User: The target is a YbjN domain-containing protein from Pseudomonas: MSGKPESFSFISKDWGVSVRDGVADGIYSLGYGSCHVQIVFEAGGRTEFLDSLPWRFVLPVNEIPNIRQGGFLAHLYDSNSEQDFNANAFIDPETKMLSFQVNGKLVSSDYPFKWSSGCFLEVNFSYMTS

The starting design is a 92-residue minibinder: SYIPYEKFIKEMYEEAYKVVKELSNKSEDEIKETVEDEINNFKSGQYGVIMIKNEEGYAFFVLDENGEQVPISHEEAMKIFIESLKEYLAKQ

Co-folded model of the target and the binder:
């Protein structure tokens, strides 16, 4: 049972990326005890990468079990090398935020590649809510 | 509480346009570009306001120090947007 998709803001004020003309779309739908989420970020020509700190995204429902949820598949694309990457997306129950790992290291503006115009991240997953 | 989506976006554009025009030396095209970029940044959550849109309109929240969502009014959300925009322009 998925409800009609609704929009949400997934970017925190601490995220070191200023999207500008890029894409930053979040949609979600509520289930019984769960939330389905789709997030797309794509860098535009005026998108700015201001630091190298790990990326953490806000979730639409923050009432969640006190356990780590992970194994969500995210797709990253480096437009400069034309290379695709698989990332493990996961939720830290302490921060209640979504993070991404490639080869055990957290995704940031410089990892797994130097992000620039045309690079994107997409993820579609469901997580347990309280 | 919720505000109709198109009303809020229209108000954001009108207020931001006045601010950018008053506080910068940008051309008309550059003003529009800046306003559109900053609205996109705000809607994405860049300025610390979480917007949740559903069939009833927009609701607004901020995160407290514990990561909990605290509701705010659309007037407070607009104030945050305009104050953040002014800070951005001052650093240019």
């Amino acid at each position: 049972m998925s409800g009609k998709p609704e929009s949400f803001s997934f970017i925190s004020k601490d995220w070191g990326v200023s999207v500008r003309d890029g894409v930053a779309d979040g949609i979600y739908s509520l289930g019984y005890g769960s939330c389905h989420v789709q997030i797309v970020f794509e860098a535009g020509g005026r998108t700015e990468f201001l630091d190298s700190l790990p990326w953490r995204f806000v979730l639409p429902v923050n009432e969640i079990p006190n356990i780590r949820q992970g194994g969500f598949l995210a797709h990253l694309y480096d437009s400069n090398s034309e290379q695709d990457f698989n990332a493990n997306a996961f939720i830290d129950p302490e921060t209640k935020m979504l993070s991404f790992q490639v080869n055990g290291k957290l995704v940031s503006s410089d990892y797994p590649f130097k992000w620039s115009s045309g690079c994107f991240l997409e993820v579609n997953f469901s997580y347990m809510t309280s | 509480s919720y505000i109709p989506y198109e009303k809020f976006i229209k108000e954001m554009y009108e207020e931001a346009y006045k601010v950018v025009k008053e506080l910068s030396n940008k051309s008309e095209d550059e003003i529009k570009e800046t306003v559109e970029d900053e609205i996109n940044n705000f809607k994405s959550g860049q300025y610390g306001v979480i917007m949740i849109k559903n069939e009833e309109g927009y609701a607004f929240f901020v995160l407290d120090e514990n990561g909990e969502q605290v509701p705010i009014s659309h007037e407070e959300a607009m104030k945050i947007f305009i104050e953040s925009l002014k800070e951005y322009l001052a650093k240019q």

How does it sit?

Expert: The binder's second helix lies against target loops. Its Glu33 and Asp37 form salt bridges with target Arg46, while its Asn40 and Asn41 hydrogen-bond to the target's Ser18 to Gly22 stretch. The following binder loop runs along target Lys4 to Ser9. All structures and binding outcomes here are computed, not measured.

User: Suppose the binder carries Asp37 to Gln and Glu55 to Trp. Would it bind more poorly?

Expert: Yes, much more poorly, by prediction. Gln37 removes the charge facing target Arg46, and Trp55 puts bulk where the loop meets target Lys4. No reliable bound arrangement emerges, and either mutation could be responsible.

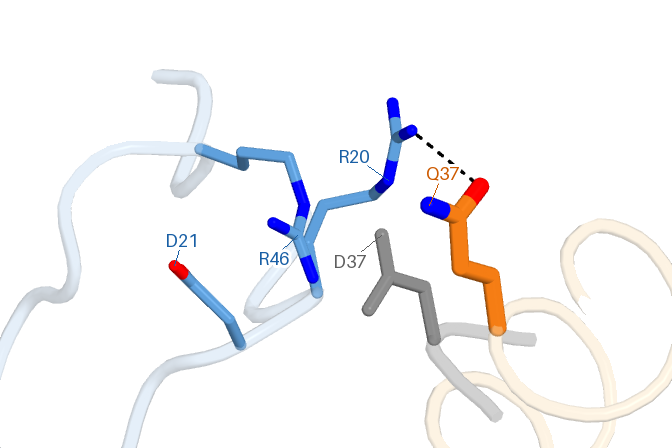
Asp37 to Gln near target Arg20, Asp21 and Arg46, with the old side chain gray, the new orange and target residues blue. In every panel, a dashed line is a polar contact in that particular model; only those that persist from model to model count as bonds in the text.

User: What consequence do Lys43 to Ile and Tyr88 to Gln have?

Expert: Essentially none for predicted binding, so the baseline stays. Binder position 43 bonds to target Ser9 through its backbone, which isoleucine preserves. Gln88, in the third helix, loses tyrosine's hydrogen bond to target Arg20, apparently at little net cost.

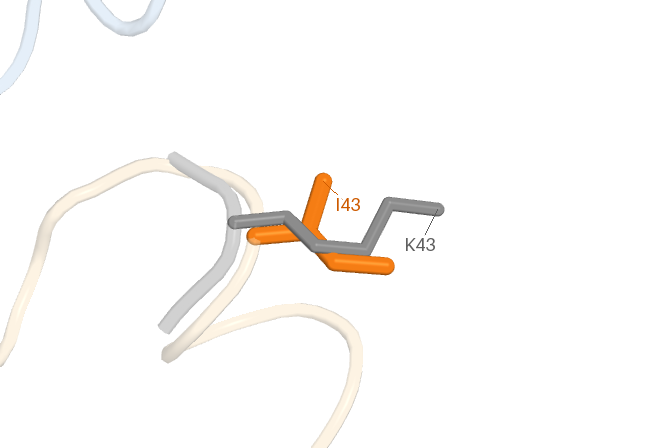
Lys43 to Ile, with no target residue close enough to draw.

User: Are Ile52 to Pro and Phe60 to Arg likely to reinforce the interaction?

Expert: Yes, reinforcement is predicted, and this candidate becomes the baseline. Pro52 gives up packing against target Tyr28, and neither new loop residue makes a lasting contact. The binder shifts, bringing its Asp37 against target Arg46 and its Gln46 against target Ile11, so the benefit may be indirect.

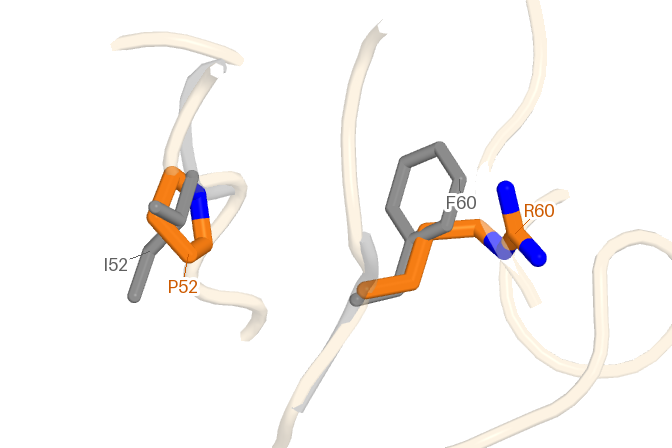
Ile52 to Pro and Phe60 to Arg, with the old binder laid onto the new pose.

User: Do Asn41 to Asp and Gln46 to Leu strengthen or weaken the complex?

Expert: They weaken it greatly in the model. Asp41 gains a salt bridge with target Arg20, while Leu46 trades contact with target Ile11 and a bond to the target's Val17 backbone for packing against target Ser18. That lost bond, or an accompanying shift of the binder, may outweigh the gain.

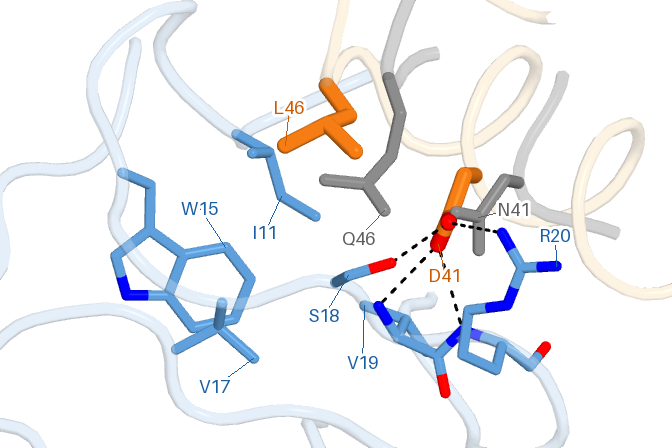
Asn41 to Asp and Gln46 to Leu near target Ile11, Val17, Ser18 and Arg20.

User: If the baseline acquires Tyr2 to Glu and Gln46 to Asn, which way does binding move?

Expert: Downward, the prediction says. The shorter Asn46 still reaches target Ile11 and Val17, and binder position 2 has no stable contact either way, so the contacts don't explain the loss.

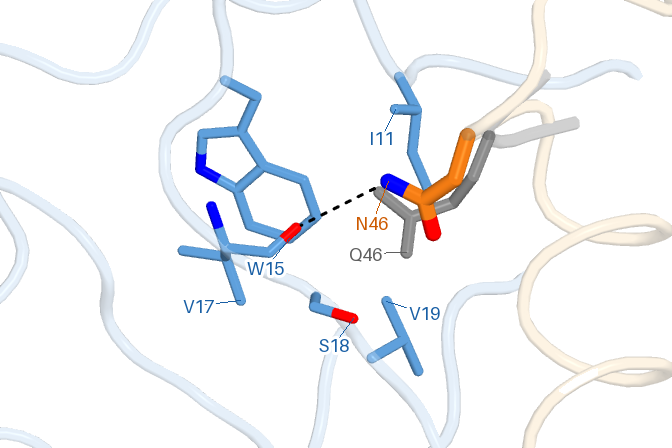
Gln46 to Asn near target Ile11, Trp15 and Val17.

User: Assess whether Asn41 to Asp with Asp64 to Tyr damages binding.

Expert: It doesn't; predicted binding improves, and both join the baseline. Asp41 keeps asparagine's hydrogen bonds, adds one to the target's Val19 backbone and pairs its charge with target Arg20. That plausibly explains the gain, though Tyr64, on a strand without lasting target contact, may contribute.

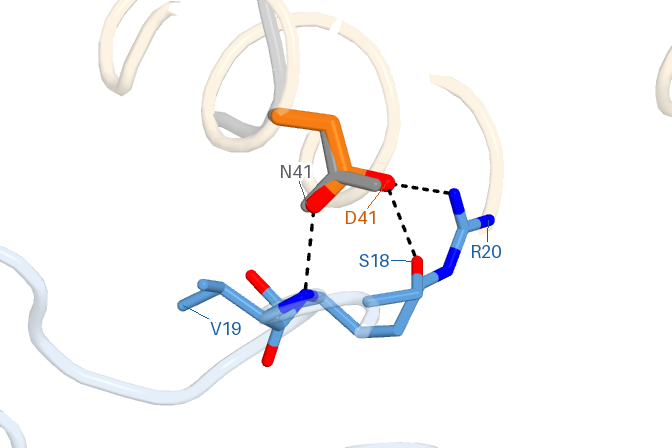
Asn41 to Asp beside target Ser18, Val19 and Arg20.

User: Suppose Asp37 to Asn and Asn40 to Leu are present. Is this a poorer binder?

Expert: Yes, a far poorer one is predicted, with no dependable placement. Asn37 lacks the charge for target Arg46, and leucine's side chain cannot replace Asn40's hydrogen bonds to the target backbone at Arg20 and Gly22.

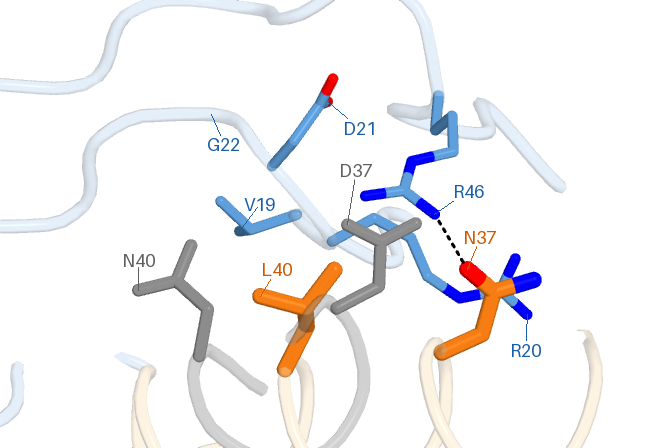
Asp37 to Asn and Asn40 to Leu near target Arg20, Gly22 and Arg46.

User: What follows from Gly45 to Ser and Glu65 to Thr?

Expert: Modelled binding becomes much weaker. Ser45 gains a hydrogen bond to target Ser9, but binder Ser44 loses its own, and binder Asp41 releases target Val19. Binder position 65 makes no steady contact, so perhaps the loop needs glycine's small size or flexibility.

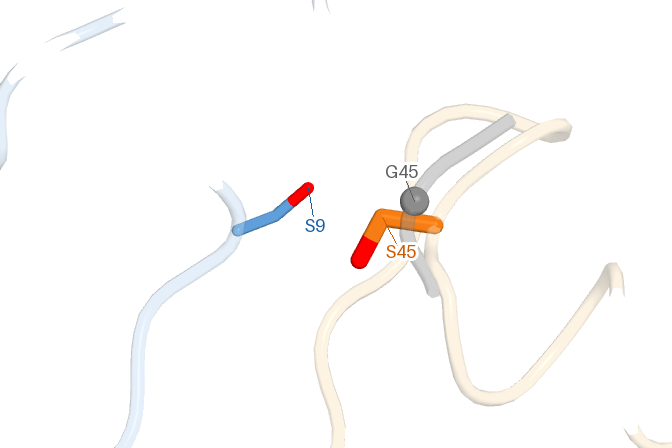
Gly45 to Ser beside target Ser9.

User: Is the interaction likely to be reinforced by Lys26 to Leu and Asn40 to Phe?

Expert: No, it is expected to be severely undermined. Binder Lys26 has no regular target partner, whereas Phe40 replaces an amide bonded to the target backbone with a bulky ring. That is the likelier cause, though the complex is too uncertain to inspect.

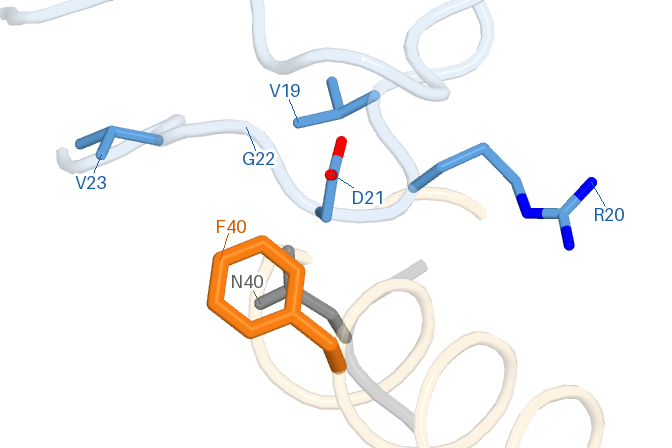
Asn40 to Phe near target Val19 through Val23.

User: Do Asp37 to Ser and Glu55 to Gln strengthen or weaken the complex?

Expert: They weaken it sharply in the prediction, leaving no convincing fit. In the baseline, Asp37 pairs with target Arg46 and Glu55 with target Lys4. Neutral replacements can form neither salt bridge.

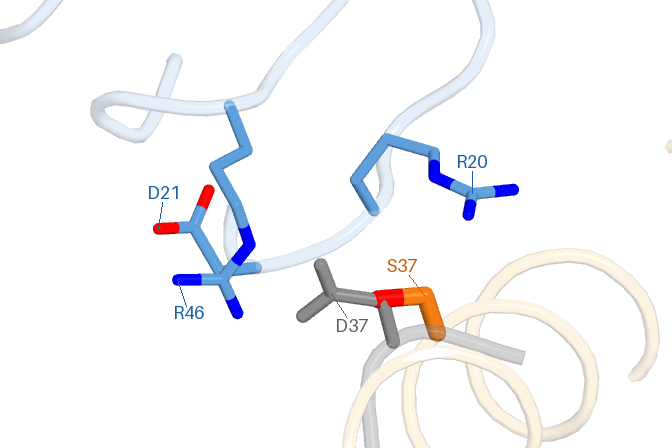
Asp37 to Ser near target Arg20, Asp21 and Arg46.

User: With Ile50 to Asn and Tyr88 to Met, which direction would binding move?

Expert: Downward, by computation. Asn50 adds hydrogen bonds to target Ser9, but Met88 loses tyrosine's packing against target Arg20. The binder also shifts, and its Asp37 stops packing against target Arg46. The new bonds apparently fail to compensate.

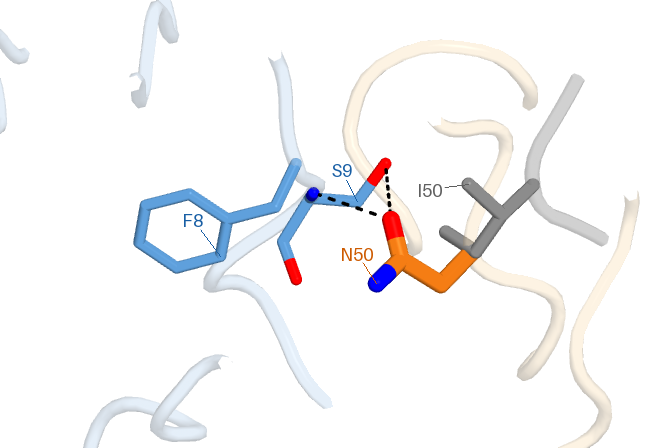
Ile50 to Asn beside target Phe8 and Ser9.

User: Assess whether Asp41 to Asn and Ser44 to Asp damage binding.

Expert: They do; predicted binding suffers badly. Asn41 surrenders the salt bridge with target Arg20, and binder Asn40 loses its bond to target Gly22. This fits a preference for charge at 41, although Asp44, now against target Ala24, could share the blame.

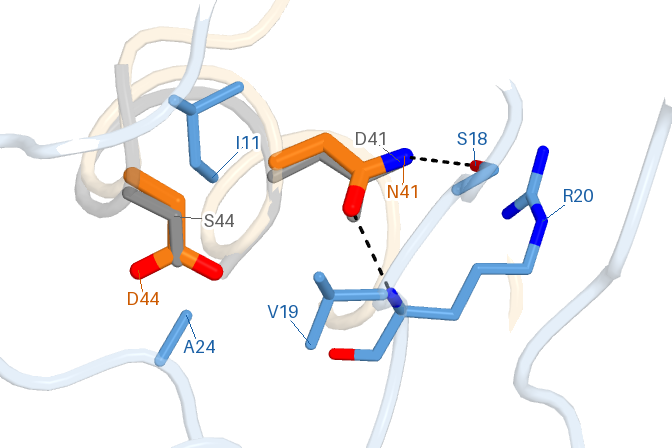
Asp41 to Asn and Ser44 to Asp near target Ile11, Ser18, Arg20 and Ala24.

User: Suppose the candidate has Glu33 to Gln and Ile50 to Val. Would it bind more poorly?

Expert: Yes, in the model. Gln33 still rests against target Arg46 but loses the salt bridge, while Val50 packs along target Ser7 to Ser9. The missing charge seems the likelier cost.

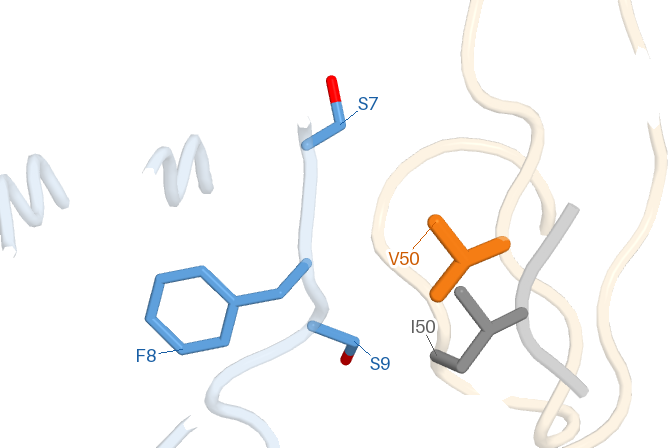
Ile50 to Val beside target Ser7, Phe8 and Ser9.

User: What consequence do Gln46 to Leu and Glu55 to Ser have?

Expert: Predicted binding becomes stronger, and both enter the baseline. Leu46 swaps the bond to target Val17 for packing against target Ser18, and Ser55 touches target Lys4 without a salt bridge. The binder resettles, its Asn40 and Asp41 packing against target Val19 and Ser18, respectively. Leu46 also appears in a much weaker candidate, so its effect may depend on having Ser55 or Tyr64 in the binder.

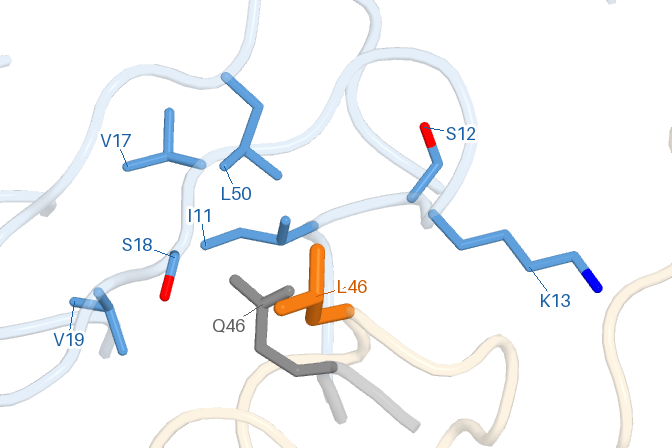
Gln46 to Leu near target Ile11, Val17 and Ser18.

User: Are Asp37 to Arg and Met51 to Leu likely to reinforce the interaction?

Expert: No, it is predicted to be heavily undermined, with no trustworthy docking. Baseline Asp37 bridges target Arg20 and Arg46, which would probably repel another arginine. Binder Met51 bonds to target Ser9 through its backbone, as leucine could in principle.

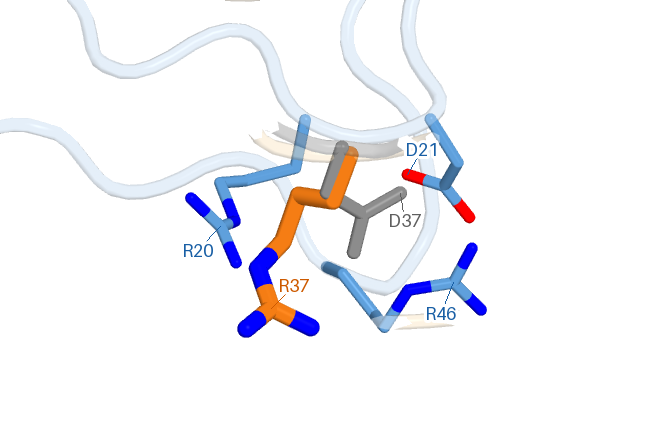
Asp37 to Arg, laid onto the earlier pose, near target Arg20, Asp21 and Arg46.

User: Do Asn40 to Phe and Lys53 to Arg strengthen or weaken the complex?

Expert: They weaken the modelled complex drastically, leaving its geometry unresolved. Arg53 could retain lysine's backbone bonds to target Ser7, so suspicion again falls on Phe40, whose ring cannot make asparagine's hydrogen bonds.

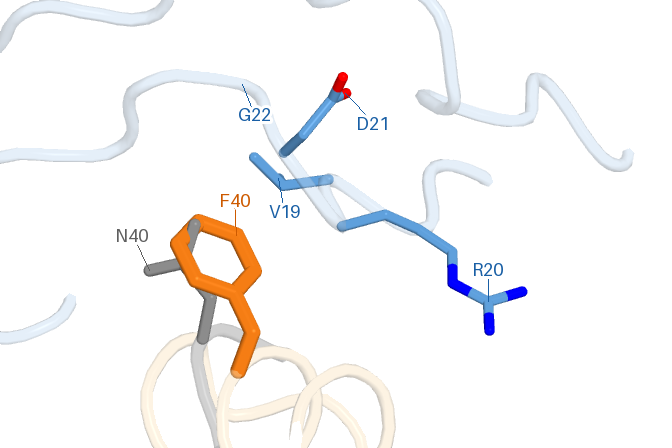
Asn40 to Phe near target Val19, Arg20, Asp21 and Gly22.

User: Which design comes out best?

Expert: The one carrying Asn41 to Asp, Gln46 to Leu, Ile52 to Pro, Glu55 to Ser, Phe60 to Arg and Asp64 to Tyr: SYIPYEKFIKEMYEEAYKVVKELSNKSEDEIKETVEDEINDFKSGLYGVIMPKNSEGYARFVLYENGEQVPISHEEAMKIFIESLKEYLAKQ

It is predicted to bind far better than the start, with a confidently modelled interface. Here its Arg60 forms a salt bridge with target Glu6 and a hydrogen bond with target Tyr28, and its Tyr64 packs against target Val58.

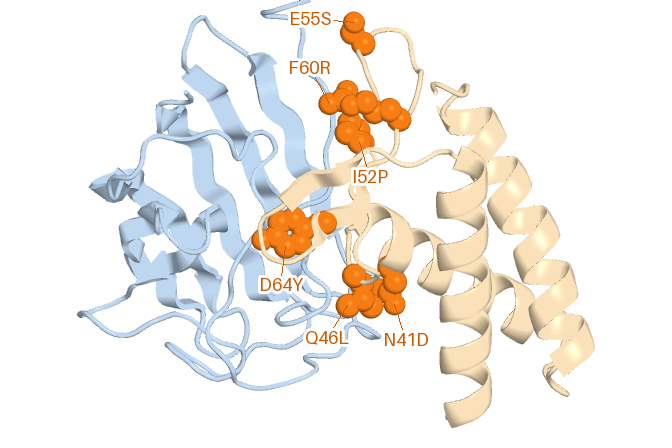
The whole final complex, target pale blue and binder pale orange, with side chains that differ from the start as orange spheres.

User: What does this target want from a binder?

Expert: The predictions favor an acidic face on the second helix, with binder Glu33, Asp37, Glu38 and Asp41 meeting target Arg20 and Arg46, and a small amide at binder position 40 bonding to the target backbone. In the following binder loop, they favor glycine at 45, nonpolar packing at 50 and, depending on context, at 46, plus backbone bonds to target Ser7 and Ser9.

They disfavor neutralizing or reversing the helix's charges, hydrophobic bulk at 40, and added polar side chains at 45 or 50. Because every candidate pairs two mutations, these single-position preferences remain inferences.